A valine on a helix of the target, ribosomal protein S27 from an unclassified Methylobacterium, lay at the heart of the site, where the first and second helices of an 87-residue minibinder met it. All structures and binding outcomes described here were computed rather than measured.

Target sequence, possibly one domain of the protein: MGALGGAVLLLAGAAAAAQESARPIIACETLVGLRQLMGDGATDHMTALTRLPRHPACRLVPRDRVGAAEQRAMIGGAPFECLTVRHEGRCGWVMP

Starting binder sequence: MIERVLEEVERELRRLGGNSEALRLAWSIVYSAMEVVRLLGRRSSPAFRRYKRRALRAIRAALRAVRADRRAARLLRRLYRLIRAAA

Here is the predicted structure of the unmutated complex.
């Protein structure tokens, strides 16, 4: 009786967990672009996601392509980091 | 208009990244210029005047640091004129 339902739930759970672990990072080509995105009320990931169409310097990057900080900038007392992105010549600025 | 030119300046100064002075100046320019933009609606305020002075000073210092690079210098002069005219 519950075997079919259990199998379906397990498959759904595995897919959801894989999607969460692969959730992309929001990264911007320039620090100016990142500050523009943050100034558009994008202080969290979900809000930032809804703002991305207005901010062409910012995009989603797969988490497995993001590496170590290449540059750091202290701006207005907040540390900002530019993380390496695999197969790209420029790092991406991320929200602190 | 200021923000678009500012982004071009940031890219050019980062391209010259072998000069750590240019990078330090780039972040100073970005910070102070973005504050000028934020305060355009309050141009009579002391904060606006303070950030405008800081931005112009940082741009002049950057011009001395990159004078051998014609593209960076042109963009910096364009940014300077825009910020100077902002009030």
């Amino acid at each position: 009786m519950g075997a079919l339902g259990g199998a379906v739930l397990l498959l759904a759970g595995a897919a959801a967990a894989a999607q969460e672990s692969a959730r992309p990072i929001i990264a911007c080509e320039t620090l100016v672009g990142l500050r523009q995105l943050m100034g558009d009320g994008a202080t969290d990931h979900m809000t930032a996601l809804t703002r991305l169409p207005r901010h062409p310097a910012c995009r989603l990057v797969p988490r497995d392509r993001v590496g170590a900080a290449e540059q750091r900038a202290m701006i207005g007392g907040a540390p900002f980091e530019c993380l390496t992105v695999r197969h790209e010549g420029r790092c991406g600025w991320v929200m602190p | 208009m200021i923000e678009r030119v500012l982004e071009e300046v940031e890219r050019e100064l980062r391209r010259l990244g072998g000069n750590s002075e240019a990078l330090r100046l780039a972040w100073s320019i970005v910070y102070s210029a973005m504050e000028v933009v934020r305060l355009l609606g309050r141009r009579s305020s002391p904060a606006f005047r303070r950030y405008k002075r800081r931005a112009l000073r940082a741009i002049r210092a950057a011009l001395r640091a990159v004078r051998a690079d014609r593209r960076a210098a042109r963009l910096l002069r364009r940014l300077y004129r825009l910020i100077r005219a902002a009030a």

The starting design was the first running best, and each mutant was built on the running best of the time. The first mutant changed binder valine 30 to aspartate, at a helix 2 position that rested against target Val32. It was predicted to engage the target far less strongly than the running best did. No reliable pose emerged, probably because burying a carboxylate against a hydrophobic side chain is costly.

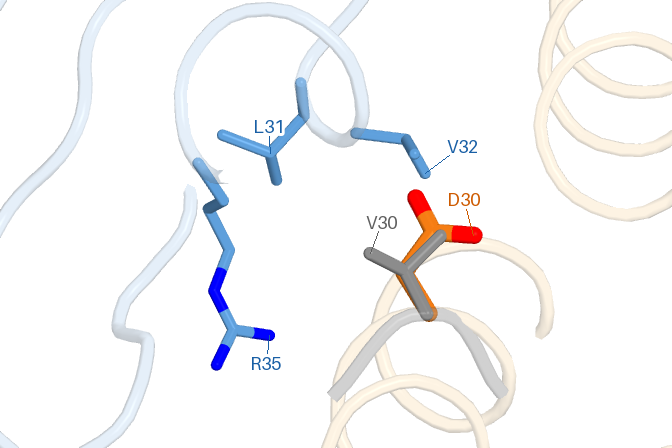
Valine 30 to aspartate, with the old side chain in gray, the new one in orange, and target Leu31, Val32 and Arg35 in blue. In every panel, a dashed line is a polar contact in that particular model; only those that persist from model to model count as bonds in the text.

Tryptophan 27 to lysine replaced a helix 2 ring that lay against target Leu31, Ala73 and Trp93. The modelled association was disfavored relative to the running best, and the binder's placement was uncertain. A long, positively charged side chain may have suited this largely nonpolar patch poorly.

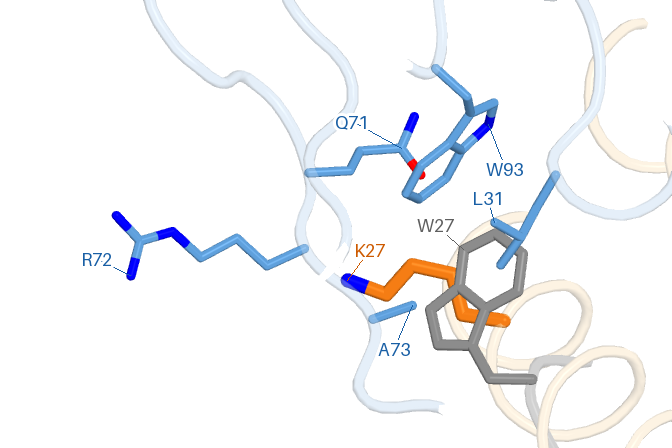
Tryptophan 27 to lysine, beside target Leu31, Ala73 and Trp93.

The next mutant combined glutamate 7 to tyrosine with tryptophan 27 to phenylalanine. Binder Glu7, on helix 1, had hydrogen-bonded to target Thr30 and touched Val32, while Trp27 covered the patch just described. With both mutations, the binder was expected to bind far worse. It had no dependable pose; the lost hydrogen bond may have contributed, but the two effects could not be separated.

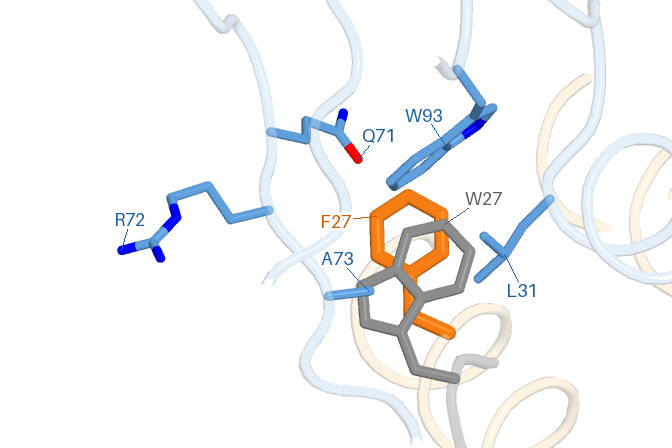
Tryptophan 27 to phenylalanine, with target Leu31, Ala73 and Trp93.

Glutamate 10 to phenylalanine was paired with methionine 34 to tyrosine. Binder Glu10, on helix 1, had hydrogen-bonded to the backbone of target Leu31 and Val32, and Met34, on helix 2, had leaned on target Arg35 and Gln36. This mutant was predicted to engage the target much less strongly than the running best, and its contacts were unresolved. Phenylalanine cannot make those backbone bonds, although crowding by the tyrosine was also possible.

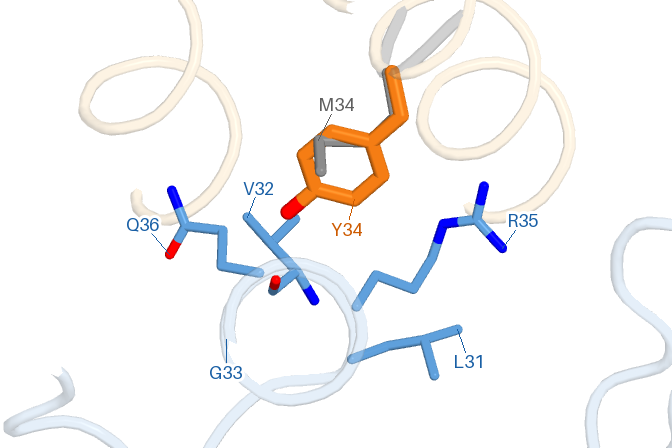
Methionine 34 to tyrosine, laid onto the earlier design's pose near target Arg35 and Gln36.

Glutamate 7 to glutamine altered only the binder residue that contacted target Thr30 and Val32. The computed association was weaker than that of the running best, with no well-defined pose. Since glutamine is similar in size but neutral, the carboxylate may have been the better hydrogen-bond acceptor for the threonine.

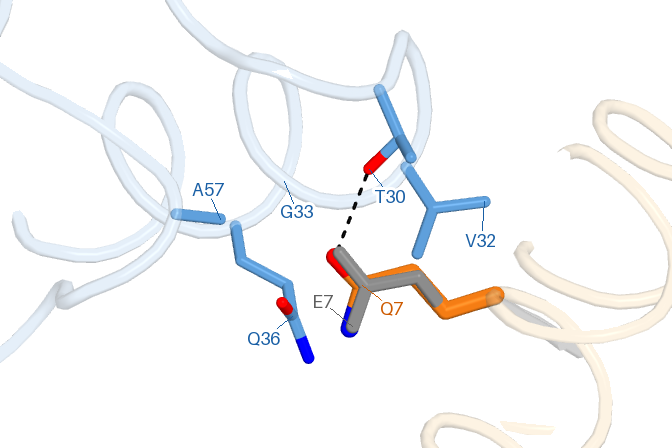
Glutamate 7 to glutamine, near target Thr30 and Val32.

Leucine 16 to glutamine, in a binder loop, came together with leucine 63 to isoleucine, in helix 3. Neither leucine had touched the target consistently. The mutant was predicted to bind better and became the running best, carrying both mutations forward. The new residues made no lasting target contact either, so the contacts did not explain the gain, and neither mutation could be credited alone.

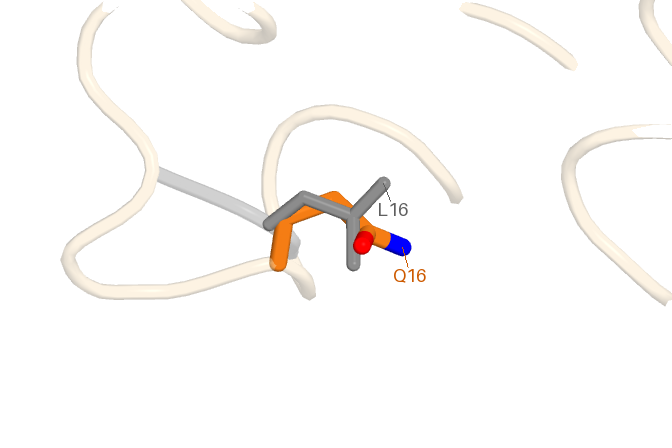
Leucine 16 to glutamine, with no target residue close enough to be drawn.

Arginine 14 to aspartate reversed a charge on helix 1, where the arginine had hydrogen-bonded to the backbone of target Glu29 and sat near the like charge of target Arg90. Predicted engagement fell far below that of the running best, and the binder could not be placed reliably. Aspartate is short and cannot donate a hydrogen bond, which probably outweighed any relief of repulsion.

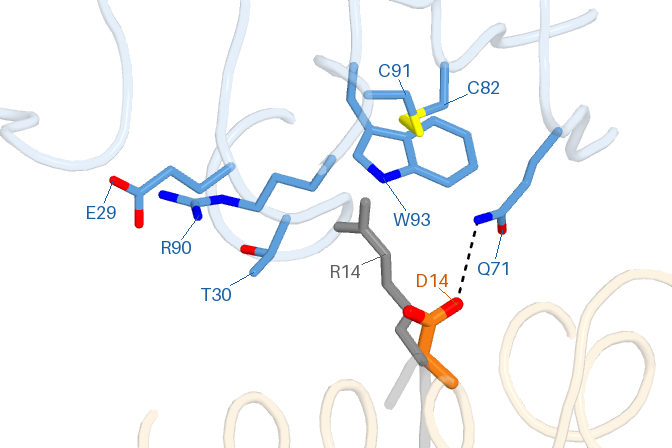
Arginine 14 to aspartate, among target Glu29, Gln71, Arg90 and Trp93.

Leucine 6 to methionine changed a helix 1 residue that nestled against target Val32. In the model, association was strongly disfavored relative to the running best. No trustworthy pose was available to explain so large an effect from a mild substitution, though branched leucine may have fitted the valine more snugly than flexible methionine.

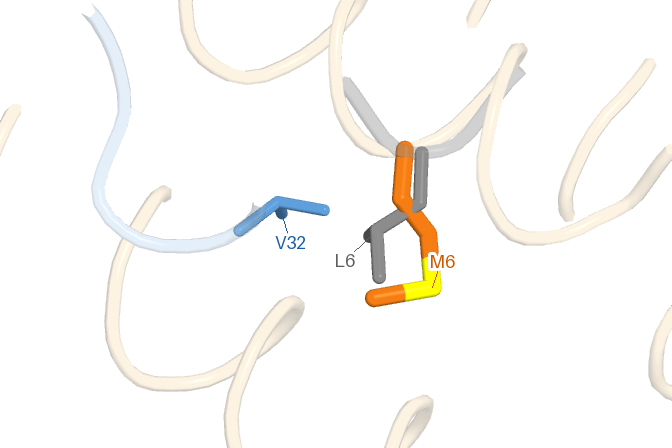
Leucine 6 to methionine, superimposed on the earlier design's pose beside target Val32.

Tryptophan 27 to asparagine removed the binder ring that covered target Leu31, Ala73 and Trp93. With this mutation the binder was expected to bind better, and it became the running best. Asn27 hydrogen-bonded to the backbone of target Arg72 and still touched Ala73. Binder Arg14 meanwhile gave up its bond to the target Glu29 backbone, bonded to Gln71 and settled against Trp93. A short, neutral amide apparently suited the edge of the target strand better than lysine had, and may have left room for the arginine to shift.

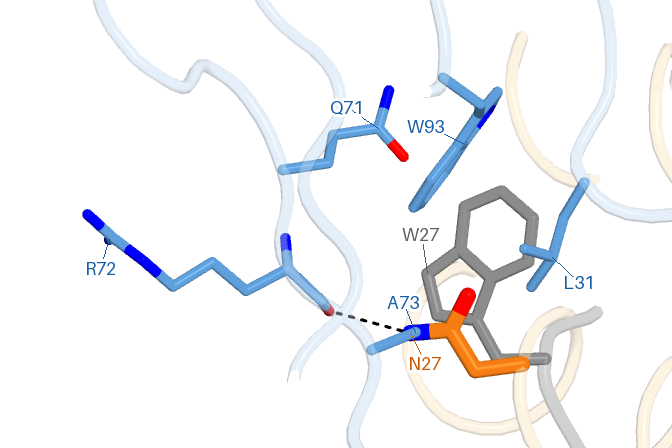
Tryptophan 27 to asparagine, with target Gln71, Arg72, Ala73 and Trp93.

Valine 30 to tyrosine enlarged a binder residue that by then touched both target Leu31 and Val32. This mutant was predicted to engage the target far less strongly than the running best did. Its pose was uncertain, and the ring was probably too large for the space.

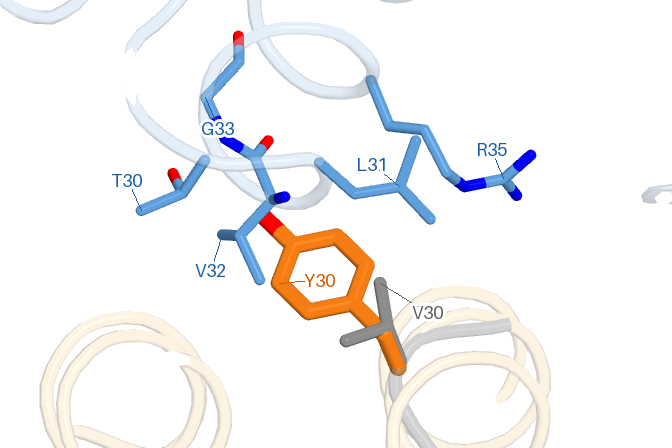
Valine 30 to tyrosine, laid onto the earlier design's pose near target Leu31, Val32 and Arg35.

Arginine 14 to valine shortened the binder side chain that bonded to target Gln71 and lay on Trp93. The computed association was heavily disfavored relative to the running best, and no clear binding mode remained. Like aspartate, valine presumably lacked the reach and the hydrogen-bond donors of arginine.

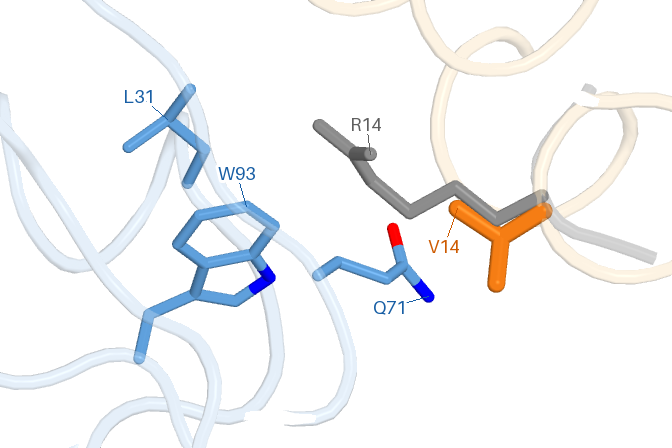
Arginine 14 to valine, overlaid on the earlier design's pose with target Leu31, Gln71 and Trp93.

Glutamate 10 to glycine deleted the binder side chain that rested on target Thr30 and Leu31 and bonded to the backbone of Leu31 and Val32. The binder was then predicted to bind far worse, without a dependable pose. Loss of the backbone bonds was the likely cause, and glycine may also have loosened helix 1.

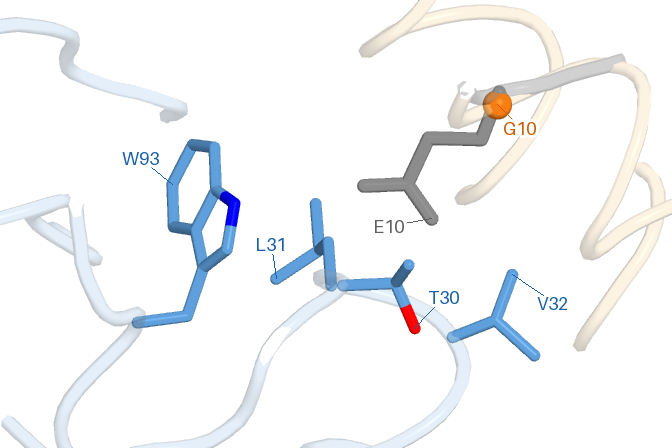
Glutamate 10 to glycine, laid onto the earlier design's pose beside target Thr30, Leu31 and Val32.

Tyrosine 31 to histidine exchanged a helix 2 ring that touched target Ile75. The mutant was predicted to engage the target more strongly than the running best did, and took its place. His31 kept the Ile75 contact and added a hydrogen bond to target Arg35. The smaller ring seemed to offer the arginine an accepting nitrogen while preserving the packing.

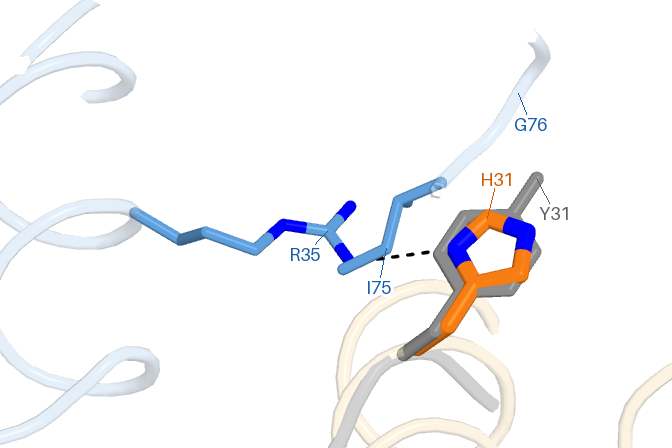
Tyrosine 31 to histidine, with target Arg35, Ile75 and Gly76.

Glutamate 10 to tyrosine put a ring where the binder had bonded to the backbone of target Leu31 and Val32. Modelled association was far less favorable than for the running best, and the new contacts could not be established. A hydroxyl on a bulky ring was probably no substitute for a carboxylate at the start of the target helix, where backbone NH groups are typically exposed.

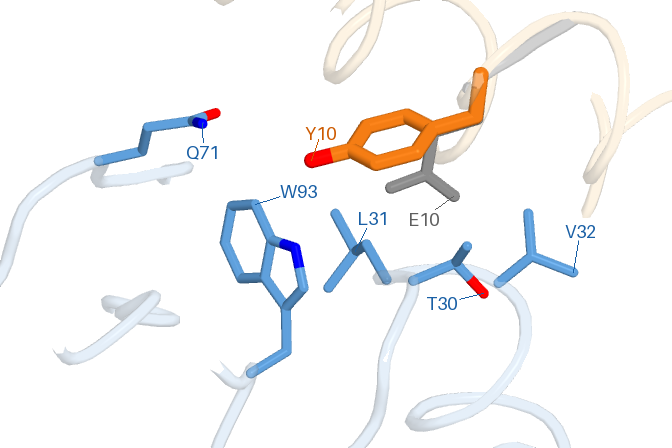
Glutamate 10 to tyrosine, superimposed on the earlier design's pose near target Thr30, Leu31 and Val32.

Valine 30 to phenylalanine again changed the binder residue facing target Leu31 and Val32. With this mutation, binding was expected to be much worse, and no reliable pose was found. Together with the aspartate and tyrosine mutants, this suggested that the position needed to be both nonpolar and small.

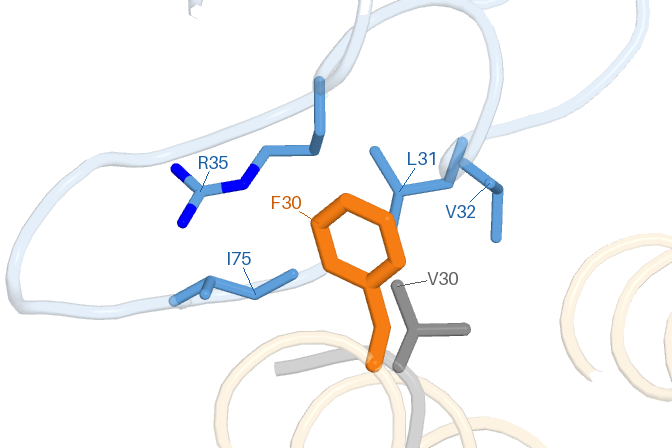
Valine 30 to phenylalanine, among target Leu31, Val32, Arg35 and Ile75.

Glutamate 3 to aspartate was combined with glutamate 10 to arginine. On helix 1, Glu3 had hydrogen-bonded to target Gln36, and Glu10 to the backbone of target Leu31 and Val32. The mutant was predicted to engage the target far less strongly than the running best did, and its placement was unresolved. Arginine would be a poor partner for backbone NH groups and aspartate might fall short of Gln36, but neither effect was isolated.

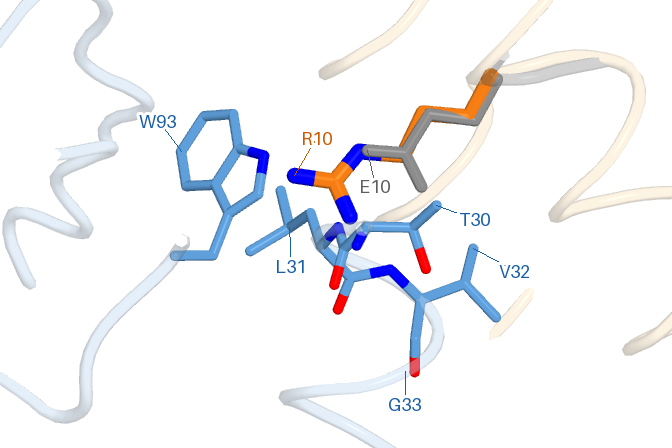
Glutamate 10 to arginine, laid onto the earlier design's pose with target Thr30, Leu31 and Val32.

The best design overall carried leucine 16 to glutamine, tryptophan 27 to asparagine, tyrosine 31 to histidine and leucine 63 to isoleucine. It was predicted to bind far better than the starting design, and its interface was modelled with confidence.

Final binder sequence: MIERVLEEVERELRRQGGNSEALRLANSIVHSAMEVVRLLGRRSSPAFRRYKRRALRAIRAAIRAVRADRRAARLLRRLYRLIRAAA

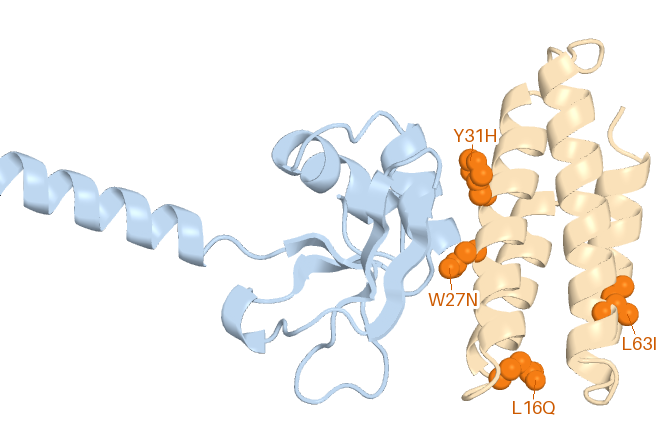
The whole final complex, with the target in pale blue, the binder in pale orange and the side chains that differ from the start as orange spheres.

The predictions favored a binder that met target Leu31 and Val32 with branched aliphatic side chains, Leu6 and Val30, and surrounded them with well-placed polar groups. On helix 1, these were Glu10 for the backbone of those target residues, Glu7 for target Thr30, and the long Arg14 for target Gln71 and Trp93. On helix 2, smaller hydrogen-bonding residues were preferred to the original large aromatics: Asn27 for the target Arg72 backbone and His31 for target Arg35. Binder Glu3, Arg11, Met34 and Glu35 completed the modelled interface, including salt bridges to target Glu29 and Arg35, but were never varied alone. The predictions argued against rings or a negative charge at position 30, lysine at 27, methionine at 6, short side chains at 14, and loss of the carboxylate at 7 or 10.